Fitting a minibinder to a sulfur carrier protein

A site that mixes exposed hydrophobic side chains with polar loops poses two chemical problems at once. A binder has to cover the greasy surface, and it has to offer partners to the polar groups it cuts off from water. Here that site belonged to the molybdopterin synthase sulfur carrier subunit of Gammaproteobacteria, and the binder was a helical protein of 70 residues.

Target sequence: MIKVLFFGQLKDQVQTGSIEVAQSVEDVANLKKTLVLYHPQWSEYLSADSTLVAVNQTIGNENTLLTDGDEVAFFPPVTGG

Starting binder: QNYSEAEVELLRQTSPFRTMHRALRQLYREIRRDPGRARELQRQADAVIEAMRDDFPEEIIEIIIAEALQ

Structure prediction before any mutation:
């Protein structure tokens, strides 16, 4: 089970602060694909180049590996970028 | 608004506080260690700070930033 947290404007855009993902995911990129598979309307908010991610409270990237029990937090990009 | 030490201690235990505080502290440490990436890392720090506005009042955000810079 992976716990996903949405911070900032992402909470409003996805209409929740958190979700649990029971599916097996290998890394952050795979987690994003899984989230978009089950929530297609989230695709524009979770695009790889604009979204900052933290895994277990440590800044990561698309290739950060995930294991059961991990906590993944997404932050929206800052405008002007 | 003024927050007591006890109120701040309760907030420190929340997931948003812990995540954003640790993420910001990590980013500031990396900026000091790698000036060549400072612009990119500062943009990431700004994203974390902007996200705090949805979870915390400005007084608490100022505390988080001050502690992350330590």
């Amino acid at each position: 089970m992976i716990k996903v947290l949405f911070f900032g404007q992402l909470k409003d855009q996805v209409q929740t602060g958190s979700i649990e993902v029971a599916q097996s995911v290998e890394d952050v990129a795979n987690l994003k694909k899984t989230l978009v598979l089950y929530h297609p309307q989230w695709s524009e908010y979770l695009s790889a180049d604009s979204t900052l991610v933290a895994v277990n409270q440590t800044i990561g990237n698309e290739n950060t590996l995930l294991t059961d029990g991990d906590e993944v937090a997404f932050f929206p990009p800052v405008t002007g970028g | 608004q003024n927050y007591s030490e006890a109120e701040v201690e309760l907030l420190r235990q929340t997931s948003p506080f812990r995540t954003m505080h640790r993420a910001l502290r990590q980013l500031y440490r990396e900026i000091r260690r790698d000036p060549g990436r400072a612009r990119e890392l500062q943009r990431q720090a700004d994203a974390v700070i902007e996200a705090m506005r949805d979870d915390f009042p400005e007084e608490i955000i100022e505390i988080i930033i001050a502690e992350a810079l330590q």

All structures and binding outcomes here were computed, not measured.

In the starting model, the binder's helix 2 lay across the target's Phe7, Phe75, Gln57 and Ile59. Helix 3 shared the two phenylalanines and also reached the target's Leu52, Gly8 and Lys11. Each step mutated the running best, and its mutations were carried forward only if the prediction improved.

The first step, A51G/D55N, was predicted to reduce binding greatly. The binder's Ala51 had rested against target Phe7 and Phe75, whereas glycine made a backbone hydrogen bond to target Gly8. Asn55 touched Phe7 but gave up the salt bridge to target Lys11, and binder Met20 lost both rings. The new contacts apparently could not repay these losses.

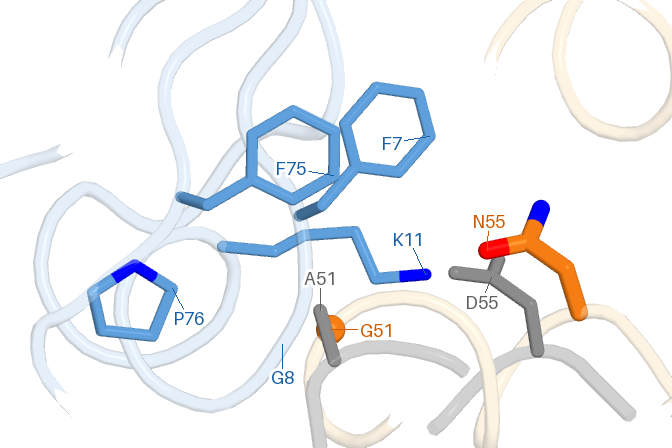
A51G/D55N, with old side chains in gray, new ones in orange, and target residues including Phe7, Gly8, Lys11 and Phe75 in blue. In every panel, a dashed line is a polar contact in that particular model; only those that persist from model to model count as bonds in the text.

For L27S/A51V, predicted affinity was far lower than for the running best. The binder could not be placed reliably. Serine removed a hydrophobic partner of target Ile59, and branched valine may have crowded the phenylalanines, but either change could have been responsible.

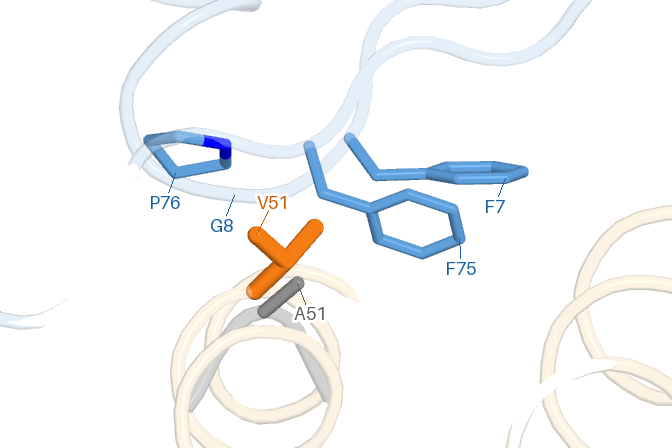
A51V, overlaid on the earlier pose, beside target Phe7 and Phe75.

Binding-wise, P16F/R18N was modelled as severely impaired, again without a trustworthy pose. Binder Pro16 had leaned on target Phe7, while Arg18 only grazed target Gln57. A bulky ring may not have fitted where proline sat.

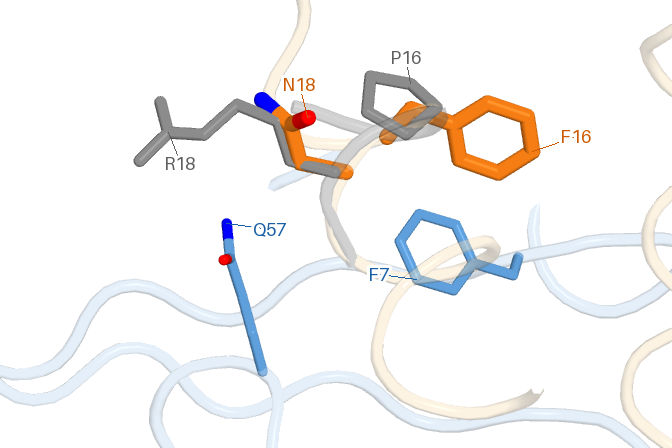
P16F/R18N near target Phe7 and Gln57.

R18M/A51P was predicted to weaken binding sharply. Met18 met target Gln57, and Pro51 kept both phenylalanines while adding target Pro76, but binder residues 19, 20 and 26 each lost a contact. Proline lacks the amide hydrogen needed within a helix, so it may have distorted helix 3.

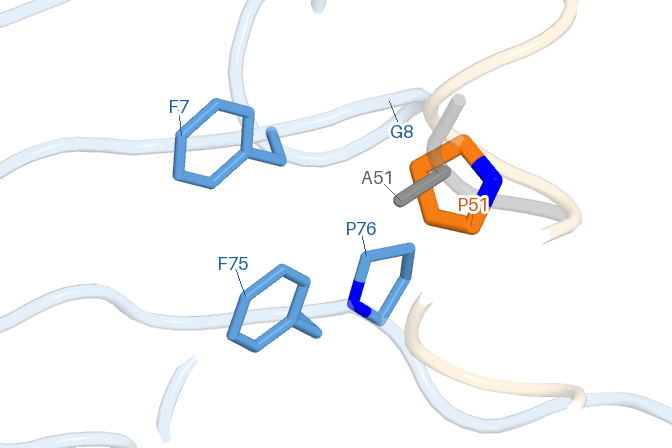
A51P beside target Phe7, Phe75 and Pro76.

A51S/D54Y had higher predicted affinity and became the running best. Serine, nearly as small as alanine, kept both phenylalanine contacts. Binder Asp54 had hydrogen-bonded to the backbone of target Gln9 but sat near the negative charge of target Asp12. Tyrosine traded that bond for packing along Gly8 and Gln9 and plausibly relieved the repulsion, although neither mutation was tested alone.

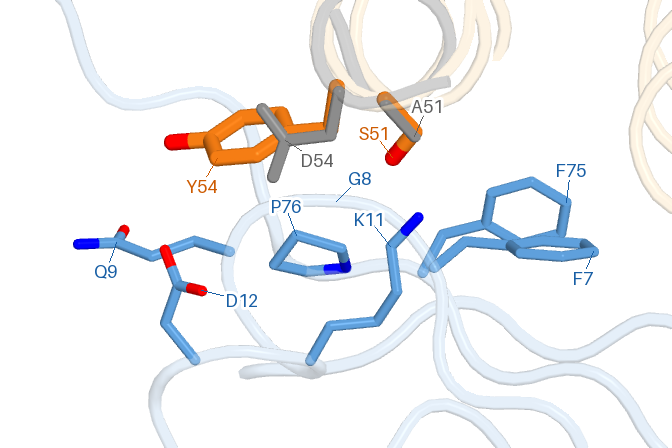
A51S/D54Y with target Phe7, Gly8, Gln9, Asp12 and Phe75.

Modelled binding improved with T19I/A47Q, and both mutations were kept. Threonine had touched target Phe7 and Gln57; isoleucine spread over Leu5, Phe7, Glu71 and Ala73, a largely nonpolar patch suited to it. Binder Ala47 had scarcely reached the target, whereas glutamine hydrogen-bonded to the backbone of target Ser50 and Pro76 and lay against Leu52, Pro77 and Val78. Both changes may have contributed.

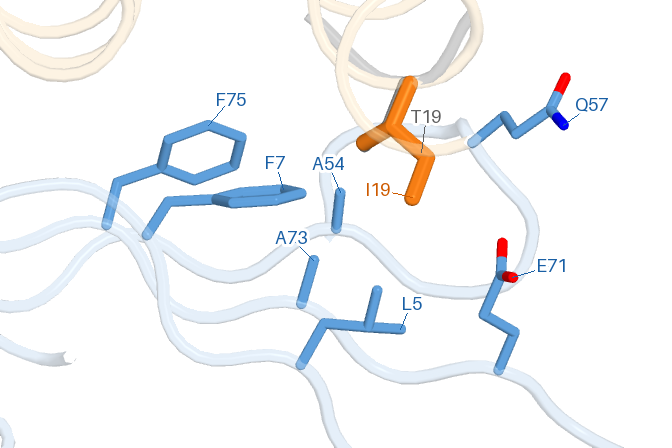
T19I among target Leu5, Phe7, Glu71 and Ala73.

The prediction for R18L/Y54G was a large drop in binding. Leucine, like arginine before it, only brushed target Gln57. Gly54 made a backbone hydrogen bond to target Lys11 but gave up tyrosine's cover of Gly8 and Gln9, and its flexibility may have loosened the helix.

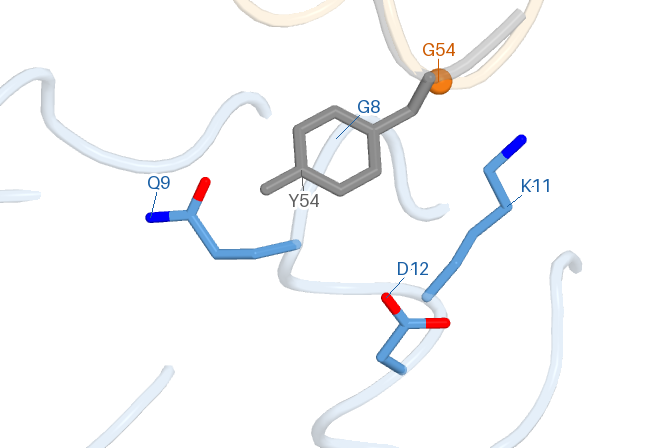
Y54G near target Gly8, Gln9 and Lys11.

With P16V/Q47I, computed affinity was lower than for the running best. Valine preserved the contact with target Phe7. Isoleucine nestled against target Leu52, Phe75 and Val78 but could not make glutamine's hydrogen bonds, suggesting that hydrophobic contact was a poor substitute beside this exposed backbone.

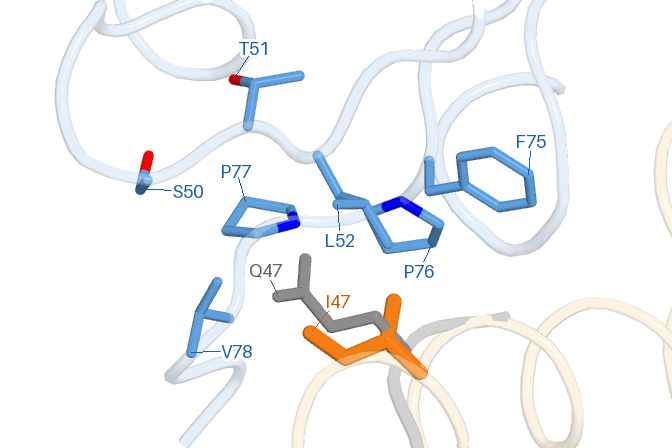
Q47I with target Ser50, Leu52, Phe75, Pro76 and Val78.

Binding-wise, E50D/P57D was predicted to be improved, and it became the running best. Binder Glu50 had hardly touched target Val78. The shorter aspartate settled against it and hydrogen-bonded to the backbone of target Thr79, while binder Gln47 gained a bond to the backbone of Phe75. Binder position 57, in a loop, had no consistent target contact before or after, though an indirect effect remained possible.

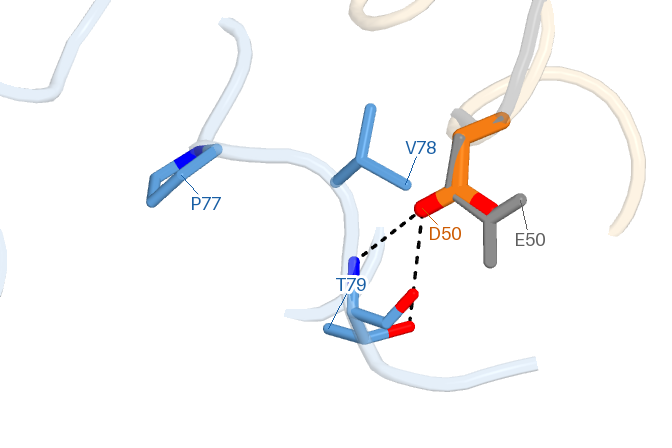
E50D beside target Pro77, Val78 and Thr79.

P16I/I19N was predicted to reduce binding greatly. Both positions still touched target Phe7, and asparagine hydrogen-bonded to target Glu71, but the packing against Leu5 and Ala73 disappeared. This patch seemed to favor nonpolar coverage over an added polar bond.

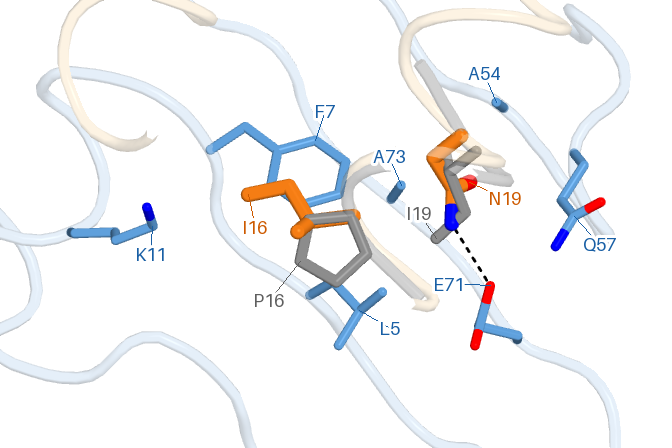
P16I/I19N with target Leu5, Phe7, Glu71 and Ala73.

For R22E/D50V, predicted affinity was similar to that of the running best, which stayed in place. Binder position 22 kept its contact with target Gln57 despite the charge reversal. Valine held on to target Val78 but lost the bond to Thr79, so that bond looked dispensable, or was offset by a new one from binder Ser15 to target Glu71.

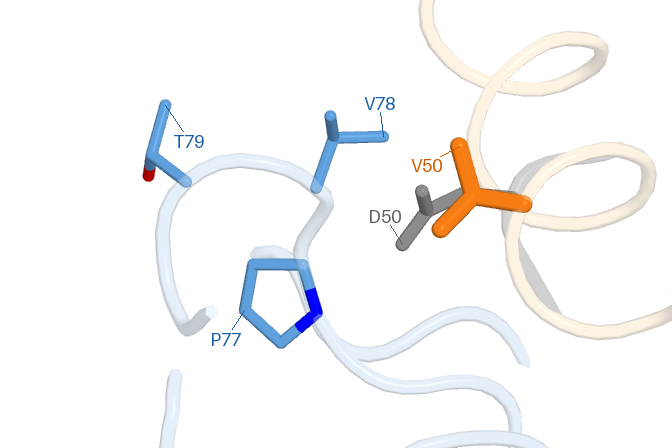
D50V beside target Pro77, Val78 and Thr79.

Modelled binding was essentially unchanged by A23S/D55E. Serine stayed against target Ile59 and added a hydrogen bond to the backbone of Gln57, while glutamate preserved the salt bridge to target Lys11. The new bond may only have repaid the cost of taking a hydroxyl out of water.

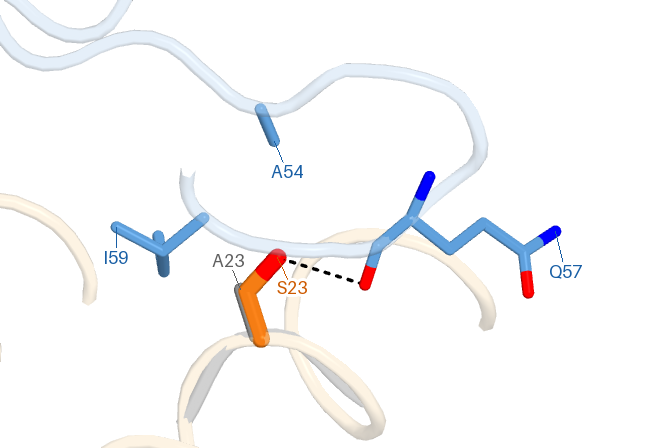
A23S near target Ala54, Gln57 and Ile59.

D50Y/Y54L was predicted to reduce binding. Tyr50 touched target Val78 without bonding to Thr79, and Leu54 reached target Gly8 but no longer Gln9. Binder Met20 also slipped off both phenylalanines, so the cost may have extended beyond the mutated positions.

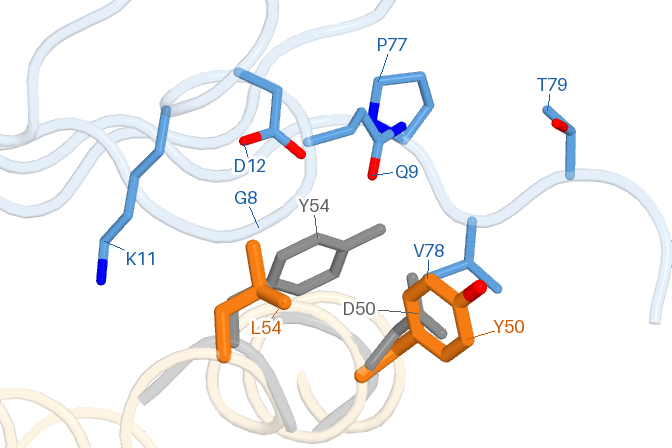
D50Y/Y54L with target Gly8, Gln9, Val78 and Thr79.

S15T/V48I gave about the same computed affinity as the running best. Threonine, like serine, only skimmed target Leu5 and Glu71. Isoleucine kept valine's contact with target Phe75 and added Leu52, with no evident benefit.

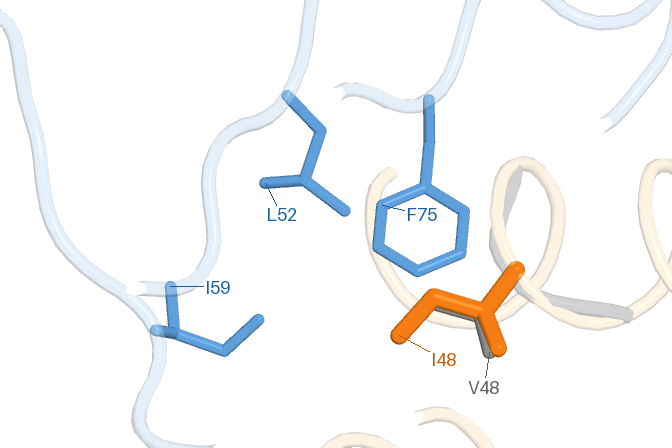
V48I among target Leu52, Ile59 and Phe75.

Binding-wise, R22N/Q26T was predicted to be impaired. Asparagine replaced packing against target Gln57 with a hydrogen bond. Binder Gln26 had lain against target Thr58 and Ile59 and bonded to the latter's backbone; threonine, probably too short, made no lasting contact.

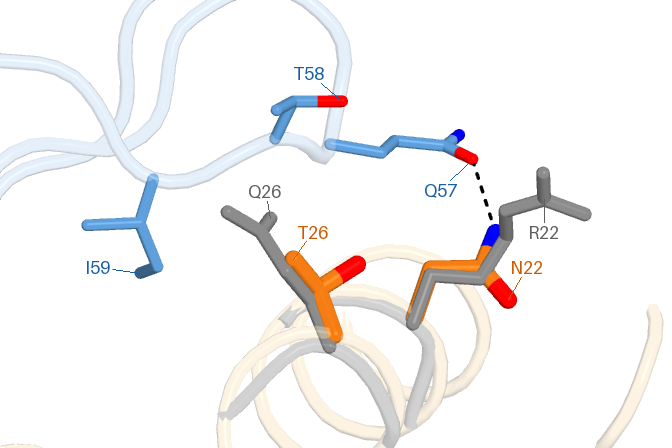
R22N/Q26T beside target Gln57, Thr58 and Ile59.

I19A/L27Y was predicted to weaken binding drastically, and no dependable pose emerged. Alanine removed most of the side chain covering target Leu5, Phe7 and Ala73, while tyrosine may have been too large for leucine's place beside target Ile59.

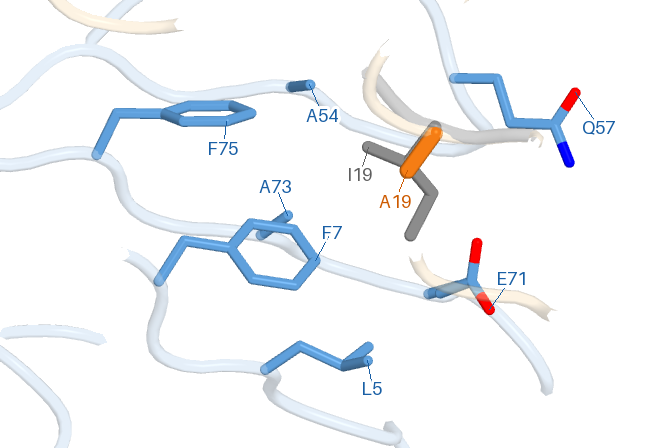
I19A, overlaid on the earlier pose, near target Leu5, Phe7 and Ala73.

For Q47G/S51N, expected affinity was far lower than for the running best, and the binder's placement was uncertain. Glycine had no side chain to make glutamine's hydrogen bonds, and asparagine may have been too bulky next to target Phe7.

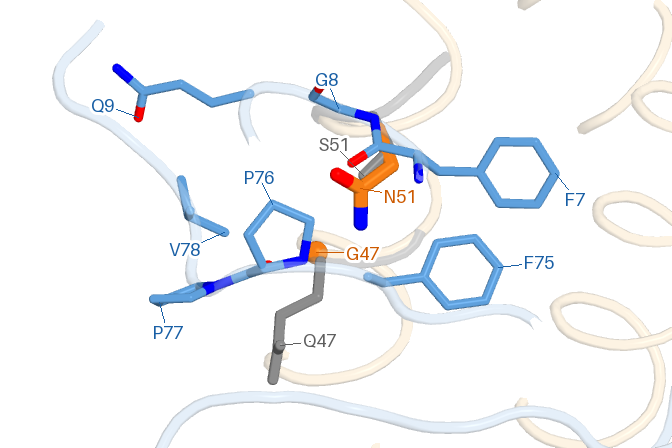
Q47G/S51N, overlaid on the earlier pose, with target Phe7, Phe75, Pro76 and Pro77.

The best design overall combined A51S/D54Y, T19I/A47Q and E50D/P57D. It was predicted to bind far better than the starting design, with a confidently modelled interface.

Final binder: QNYSEAEVELLRQTSPFRIMHRALRQLYREIRRDPGRARELQRQADQVIDSMRYDFDEEIIEIIIAEALQ

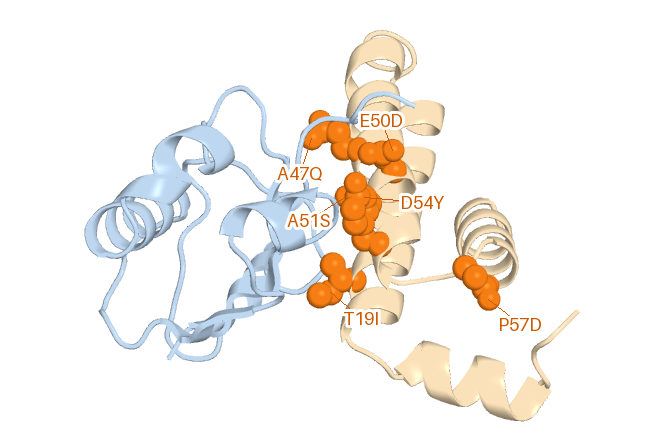
The final complex, with the target in pale blue, the binder in pale orange and the side chains changed from the start as orange spheres.

Taken together, the predictions favored a hydrophobic center: binder Ile19 over target Leu5, Phe7 and Ala73, binder Pro16, Met20 and Val48 around the phenylalanines, and binder Leu27 against target Ile59. Around it they favored polar side chains able to reach the target's backbone, especially the glutamines at binder positions 26 and 47. Position 51 suited alanine or serine, position 54 tyrosine, and position 55 an acid paired with target Lys11. Binder positions 15, 22, 23, 48 and 50 tolerated some change.

Because mutations came in pairs, the warnings were inferences. The predictions disfavored glycine at the contact positions tested on helix 3, proline or larger residues at 51, a small or polar residue at 19, and loss of the backbone hydrogen bonds from 26 and 47. They also suggested keeping negative charge at binder position 54 away from target Asp12.